The binder covers a mixed surface of the target, a DUF6894 domain-containing protein from Mesorhizobium: a helix with both hydrophobic and charged side chains, the strands beside it and an adjoining loop. The binder is a nanobody (VHH), numbered sequentially along its chain. All structures and changes in binding described here are predicted, not measured.

Target sequence: MPLFYFDIHDDNLRSMDTVGTEYVGVREAQADAIRMLVAIAQDEWHEGFGKKLAVQICDETRRPVMEAKINCAITTLAG

Starting binder: QLQLVESGGGLVQAGGSLRLSCTASGRPSVMGWFRQGPGKEREFVASIRWSGGSTYYADSVKGRFTISRDNAKNTLYLQMNSLKSEDTAVYYCAKHTARNWFLNRLGADDFDVWGKGTRVTVSS

The two are predicted to dock like this:
């Protein structure tokens, strides 16, 4: 089962996954990265306007191979 | 507000089995079990990652306890087999903060919502 690591990138912070998780395949790891972003955004949304988060999905050698991003913003439109 | 309600605790003989349940009022992303024995600090027992189904166990329960989840019922389970007197504790269901879950931080301070606990007593 392939092993993936997830590194969390906040605007000015990088948090490294030092444990890793085995998945049936890459699609399962991708789904988990999206759930991770949504869950973090849900927990932290009310701490300010806008939320920019990224999760880098890294292979077993710790090399980033994919990235998932979330960007939540409110823009006032001309009436 | 998310609410967690444990059930299934009780008195059981050493070597016996017991299954704990935790019903959630919403859909938490990550759940786990902790326990607190008499005069001890809360200690991690087991957790399950929402996606992928990966589980983690404390060494003291590995091979004897099984964590599982029924998504349709929003219910977390802890199957406890081969119980020992040192398993006597109040068992708590808890929700991980999403960030700490993904950073694999499993201390009691890394969880933000707790149930009221269910008591398990293992008699010799």

The target's helix presents D32, R35, M36, A39, I40, D43 and E44, its strands include F6, I8, D10 and M16, and its loop includes D17, V19 and T21. Each candidate makes one or more replacements in the baseline, the best binder so far.

The first candidate, R99Y, replaces an arginine that forms salt bridges with target D10 and E44 and rests against I40. The prediction places it below the baseline. No reliable pose emerges, but tyrosine's lack of a positive charge is a likely cause.

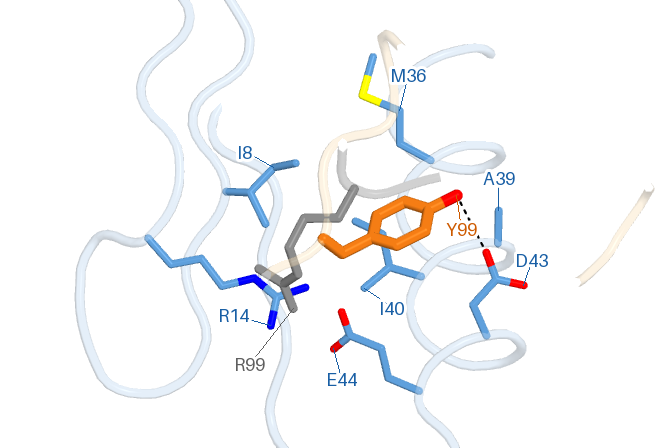
R99Y, with the old side chain gray, the new one orange and target residues, including I40 and E44, blue. Each close-up shows one of several predicted models, with close polar atoms joined by dashes; the discussion ignores those that don't recur across predictions.

K95Y replaces a lysine that pairs with target D43. The variant's computed interaction loses strength against the baseline. Its placement is uncertain, so either lost charge or added bulk could be responsible.

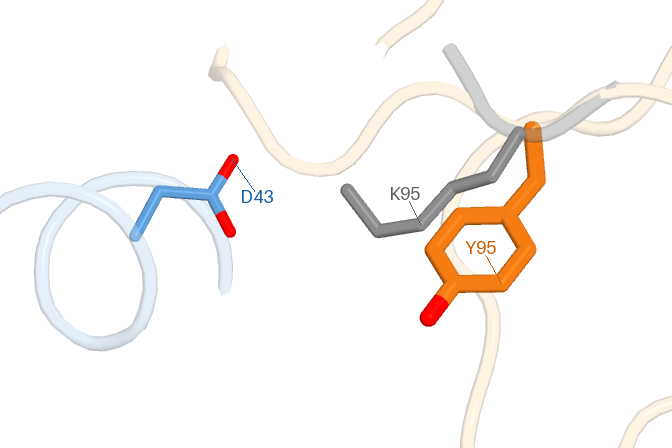
K95Y laid onto the earlier pose, beside target D43.

S51H changes a serine hydrogen-bonded to target D32. This binder is predicted to engage the target about as tightly as the baseline does, and the serine stays. Histidine only grazes target R35, which suggests the hydrogen bond contributes little.

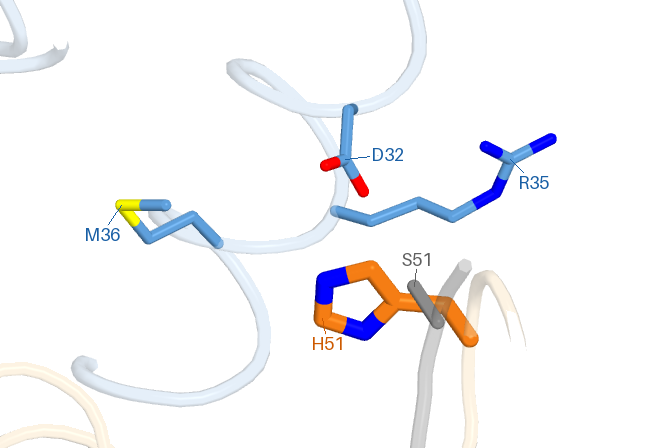
S51H near target D32, R35 and M36, with the old binder laid onto the new pose.

F102V replaces a phenylalanine lying against target M36. The modelled interface becomes stronger, and this candidate is the new baseline. Valine contacts both I8 and M36 of the target. Binder W101 now meets target M36, binder L103 meets target M16, and binder N104 hydrogen-bonds to target D17. A smaller hydrophobic side chain may let the whole binder loop settle closer.

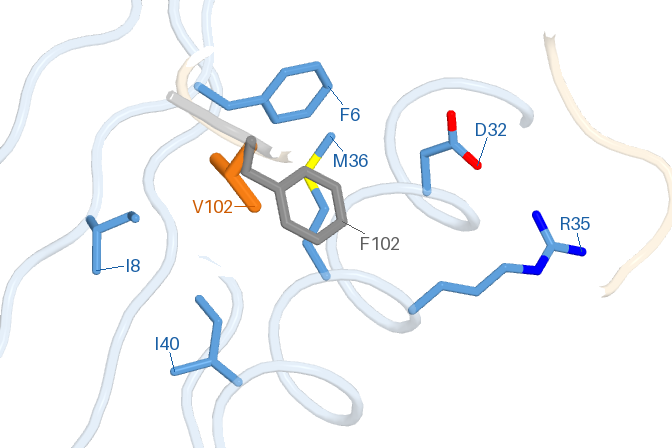
F102V among target F6, I8, M36 and I40.

N104Y replaces the asparagine that bonds to target D17 and leans on V19. Computation ranks it below the baseline. No trustworthy pose is available, though the ring may be too bulky to keep a polar contact with the target's loop.

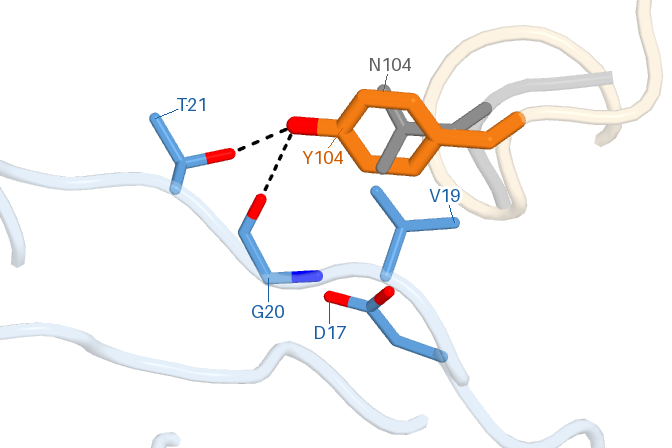
N104Y beside target D17, V19, G20 and T21.

R99Y is tried again, now with the arginine contacting target I8 and I40, pairing with D10 and E44, and lying near the like-charged K51. The predicted interaction is far weaker than the baseline's. Tyrosine again has no dependable placement, and the missing salt bridges remain a plausible reason.

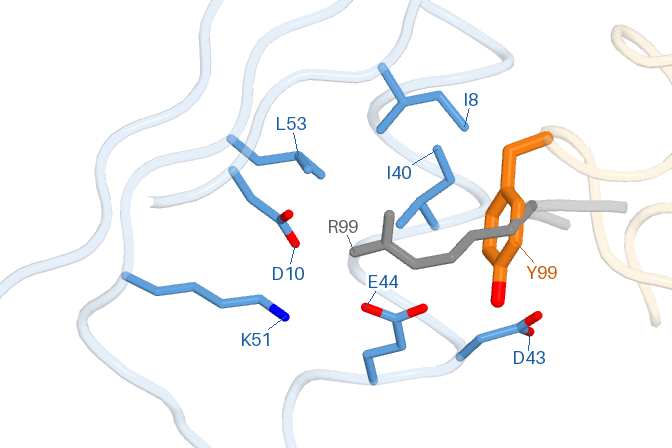
R99Y laid onto the earlier pose, near target D10, E44 and K51.

A98G alters an alanine that sits against target A39 and I40 and hydrogen-bonds through its backbone to D43. This binder is expected to hold the target far less tightly than the baseline does. The pose is unresolved, but removing the methyl group probably costs packing and loosens the backbone.

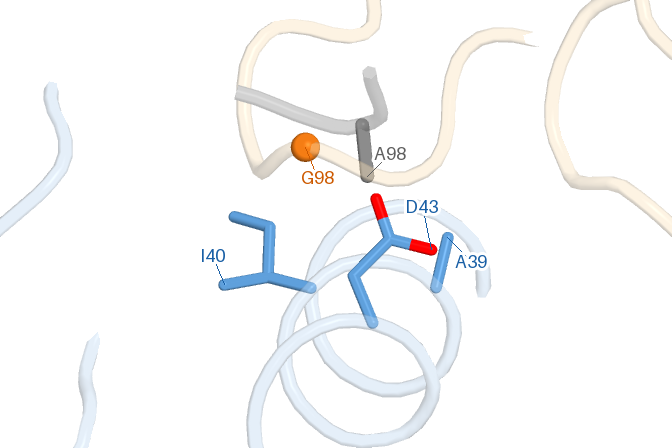
A98G laid onto the earlier pose, beside target A39, I40 and D43.

V102Q replaces the valine touching target I8 and M36. Under it, the computed interface becomes much weaker. Glutamine cannot be placed reliably, and its polar amide presumably suits these hydrophobic neighbours poorly.

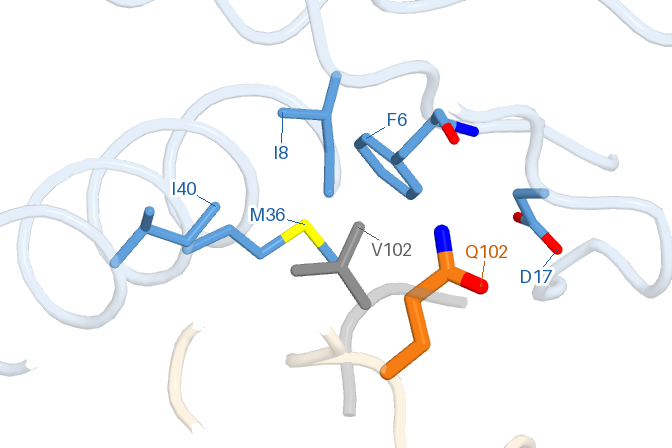
V102Q laid onto the earlier pose, near target F6, I8 and M36.

R99K puts lysine in place of the arginine bridging target D10 and E44. The prediction puts it far below the baseline. With no credible pose the reason is an inference: charge alone seems insufficient, and arginine's broad guanidinium group may be needed to engage both acids.

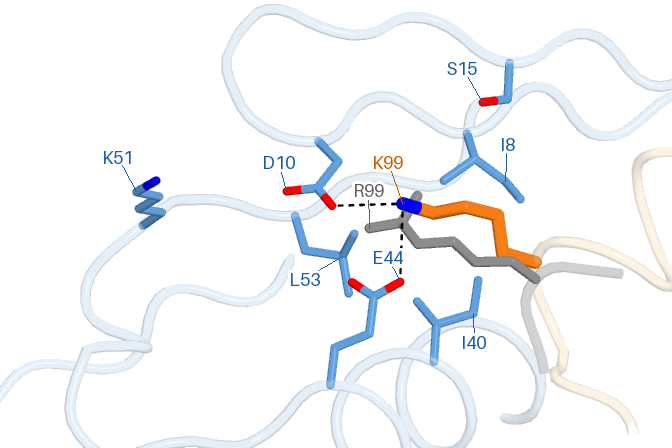
R99K among target I8, D10, I40 and E44.

R49F+T97S+N104K changes an arginine paired with target D32, a threonine brushing D43, and the asparagine contacting D17 and V19. The modelled interaction gains greatly in strength, and all three replacements enter the baseline. Binder F49 lies across target R35, M36 and A39, while binder S97 still only brushes D43. Binder K104 forms a salt bridge with target D17, rests on V19 and hydrogen-bonds to T21, and binder S29 gains contacts with target A39 and D43. Aromatic packing on the helix and polar contacts on the loop may both help, but no single replacement can be credited.

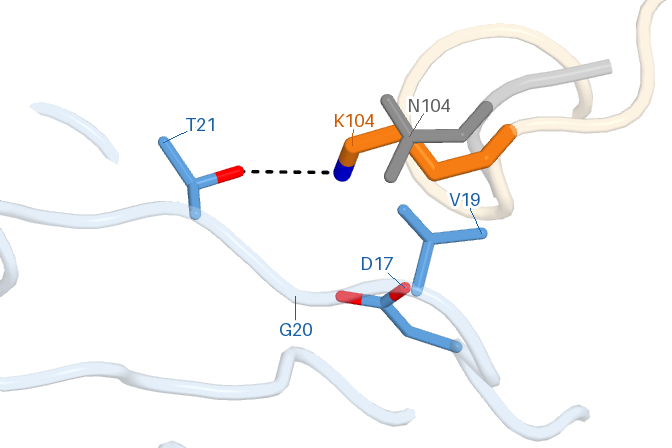
N104K beside target D17, V19 and T21.

S51F replaces a serine that now just skims target R35. This binder is predicted to engage less tightly than the baseline. Phenylalanine also only skims R35, and binder K95 loses its salt bridge with target D43. The ring seems to add bulk without useful packing.

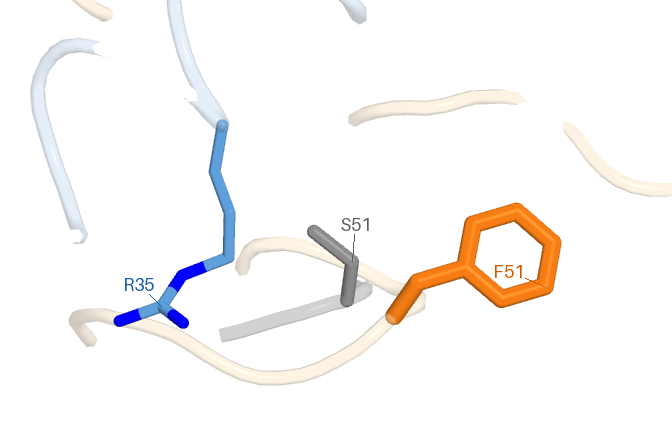
S51F beside target R35.

R99N replaces the arginine, here touching target I8 and paired with D10 and E44. The predicted interface becomes far weaker. No pose can be trusted, but a short, neutral side chain is unlikely to span the two acids.

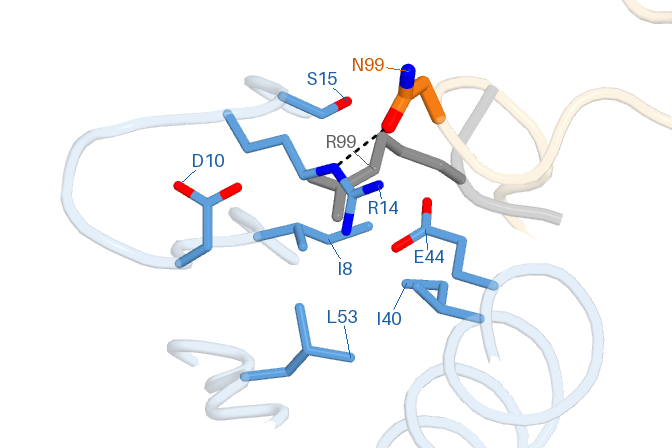
R99N among target I8, D10, I40 and E44.

W101V changes a tryptophan resting on target M36. Computation places it far below the baseline. Valine scarcely reaches M36, and the binder shifts. Despite new contacts by binder S29 and V102, target M36 loses binder F49, target I8 loses binder V102, and target D43 loses its bond to the A98 backbone. The large ring may brace the binder's orientation.

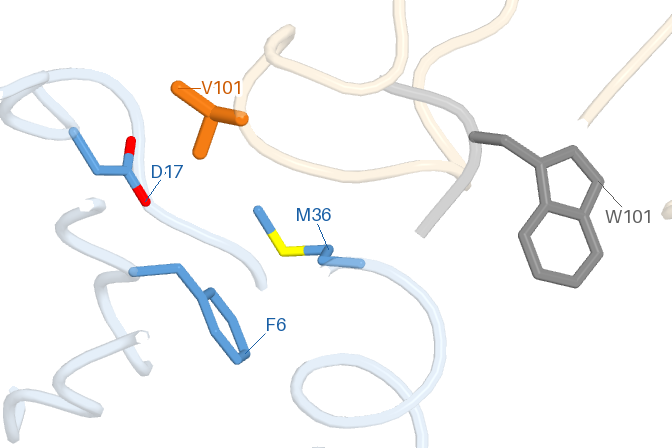
W101V near target F6, D17 and M36, with the old binder laid onto the new pose.

V102H replaces the valine seated against target I8 and M36. The computed interaction loses much strength against the baseline. Histidine keeps only M36, and binder L103 parts from target M16. Like phenylalanine and glutamine, it appears to fit this spot less well than a compact hydrophobic residue.

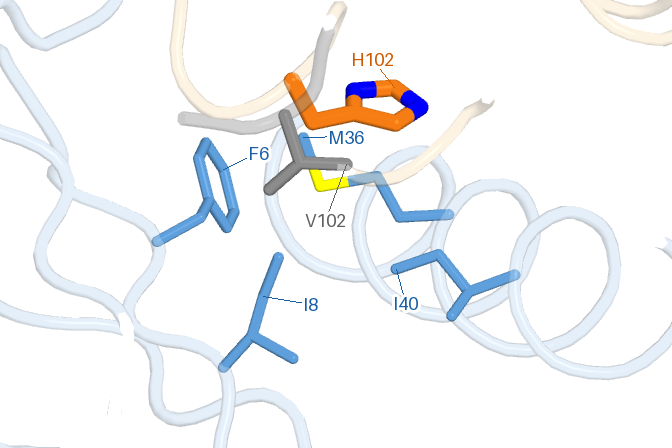
V102H among target F6, I8, M36 and I40.

H96G removes a histidine in marginal contact with target D43. This binder is predicted to engage more tightly, and it becomes the baseline. Glycine has no lasting target contact, but binder F49 now reaches target D32 and binder Y56 reaches target V19. Meanwhile binder S29 leaves target A39, and binder K95 and K104 lose their salt bridges to target D43 and D17. Glycine may let the loop readjust, though these mixed changes do not clearly explain the gain.

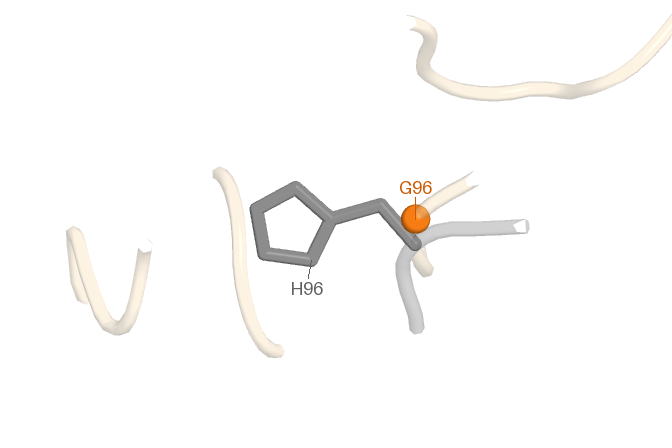
H96G, with no target residue close enough to be drawn.

K104T replaces a lysine that lies on target V19 and hydrogen-bonds to T21. Under it, the modelled interface weakens. Threonine only grazes target T18 and V19, and the packing just gained by binder F49 and Y56 disappears. New bonds from binder L103 to target T18 and binder R105 to target D17 apparently do not compensate. Threonine may be too short to reach across the loop.

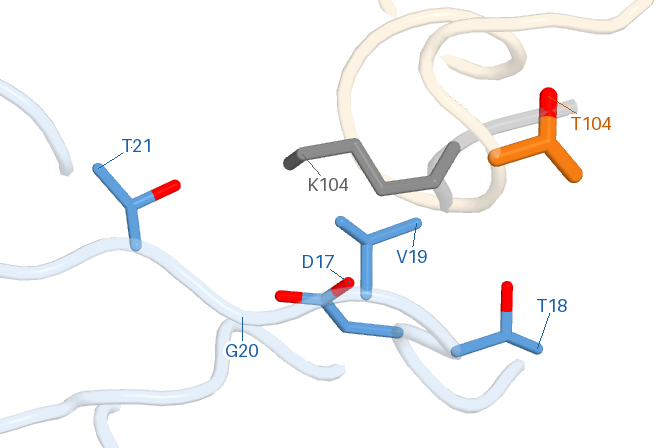
K104T beside target D17, T18, V19 and T21.

R105T changes an arginine in slight contact with target S15. The prediction sets it about level with the baseline, which keeps the arginine. Threonine makes no persistent contact, suggesting this side chain matters little to the interface.

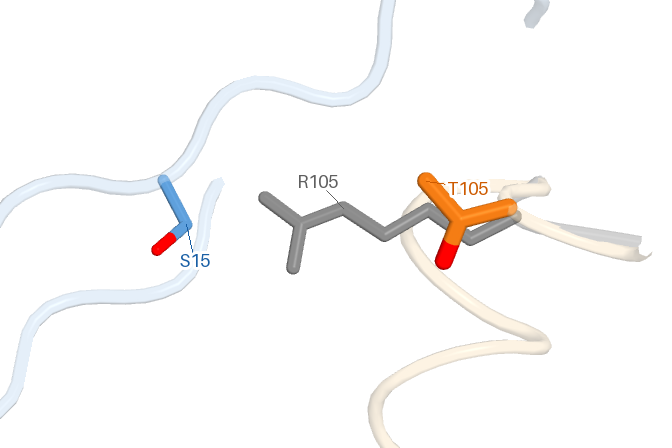
R105T near target S15.

A98K replaces the alanine tucked against target A39 and I40, its backbone bonded to D43. The predicted interaction is far weaker than the baseline's. Lysine keeps A39 and forms a salt bridge with D43, but gives up I40 and the backbone bond. Binder S29 also loses target D43, and binder F49 loses target D32 and R35. The long side chain probably crowds the binder away from the helix.

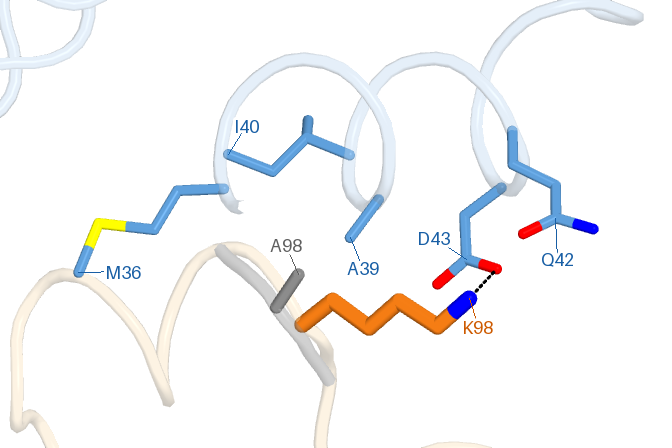
A98K beside target A39, I40 and D43.

The best design overall carries R49F+H96G+T97S+F102V+N104K. It is predicted to bind far more strongly than the starting nanobody, with a confidently modelled interface.

Final binder: QLQLVESGGGLVQAGGSLRLSCTASGRPSVMGWFRQGPGKEREFVASIFWSGGSTYYADSVKGRFTISRDNAKNTLYLQMNSLKSEDTAVYYCAKGSARNWVLKRLGADDFDVWGKGTRVTVSS

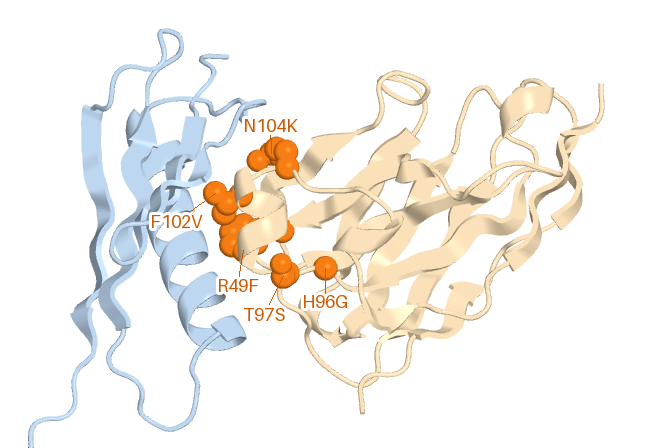
The final complex, with the target pale blue, the binder pale orange and side chains that differ from the start as orange spheres.

The predictions favor a binder that carries the interface mainly on residues 98 to 104. They prefer alanine at 98, close against target A39 and I40, and arginine at 99, spanning target D10 and E44. Tryptophan is preferred to valine at 101, perhaps as a brace. Compact, hydrophobic valine at 102 fits target F6, I8 and M36, while binder L103, never varied, covers the neighbouring strands. Phenylalanine at 49 on the target's helix and lysine at 104 on its loop are favored as a set with serine at 97, and glycine at 96 seems to help indirectly.

The predictions argue against replacing binder R99, even with lysine, against shrinking or enlarging A98, against aromatic or polar residues at 102, and against tyrosine or threonine at 104. The replacements tried at binder positions 51, 95 and 105 bring no predicted gain. An added salt bridge is no guarantee on this surface, where the predictions appear to favor keeping close packing on the helix and strands.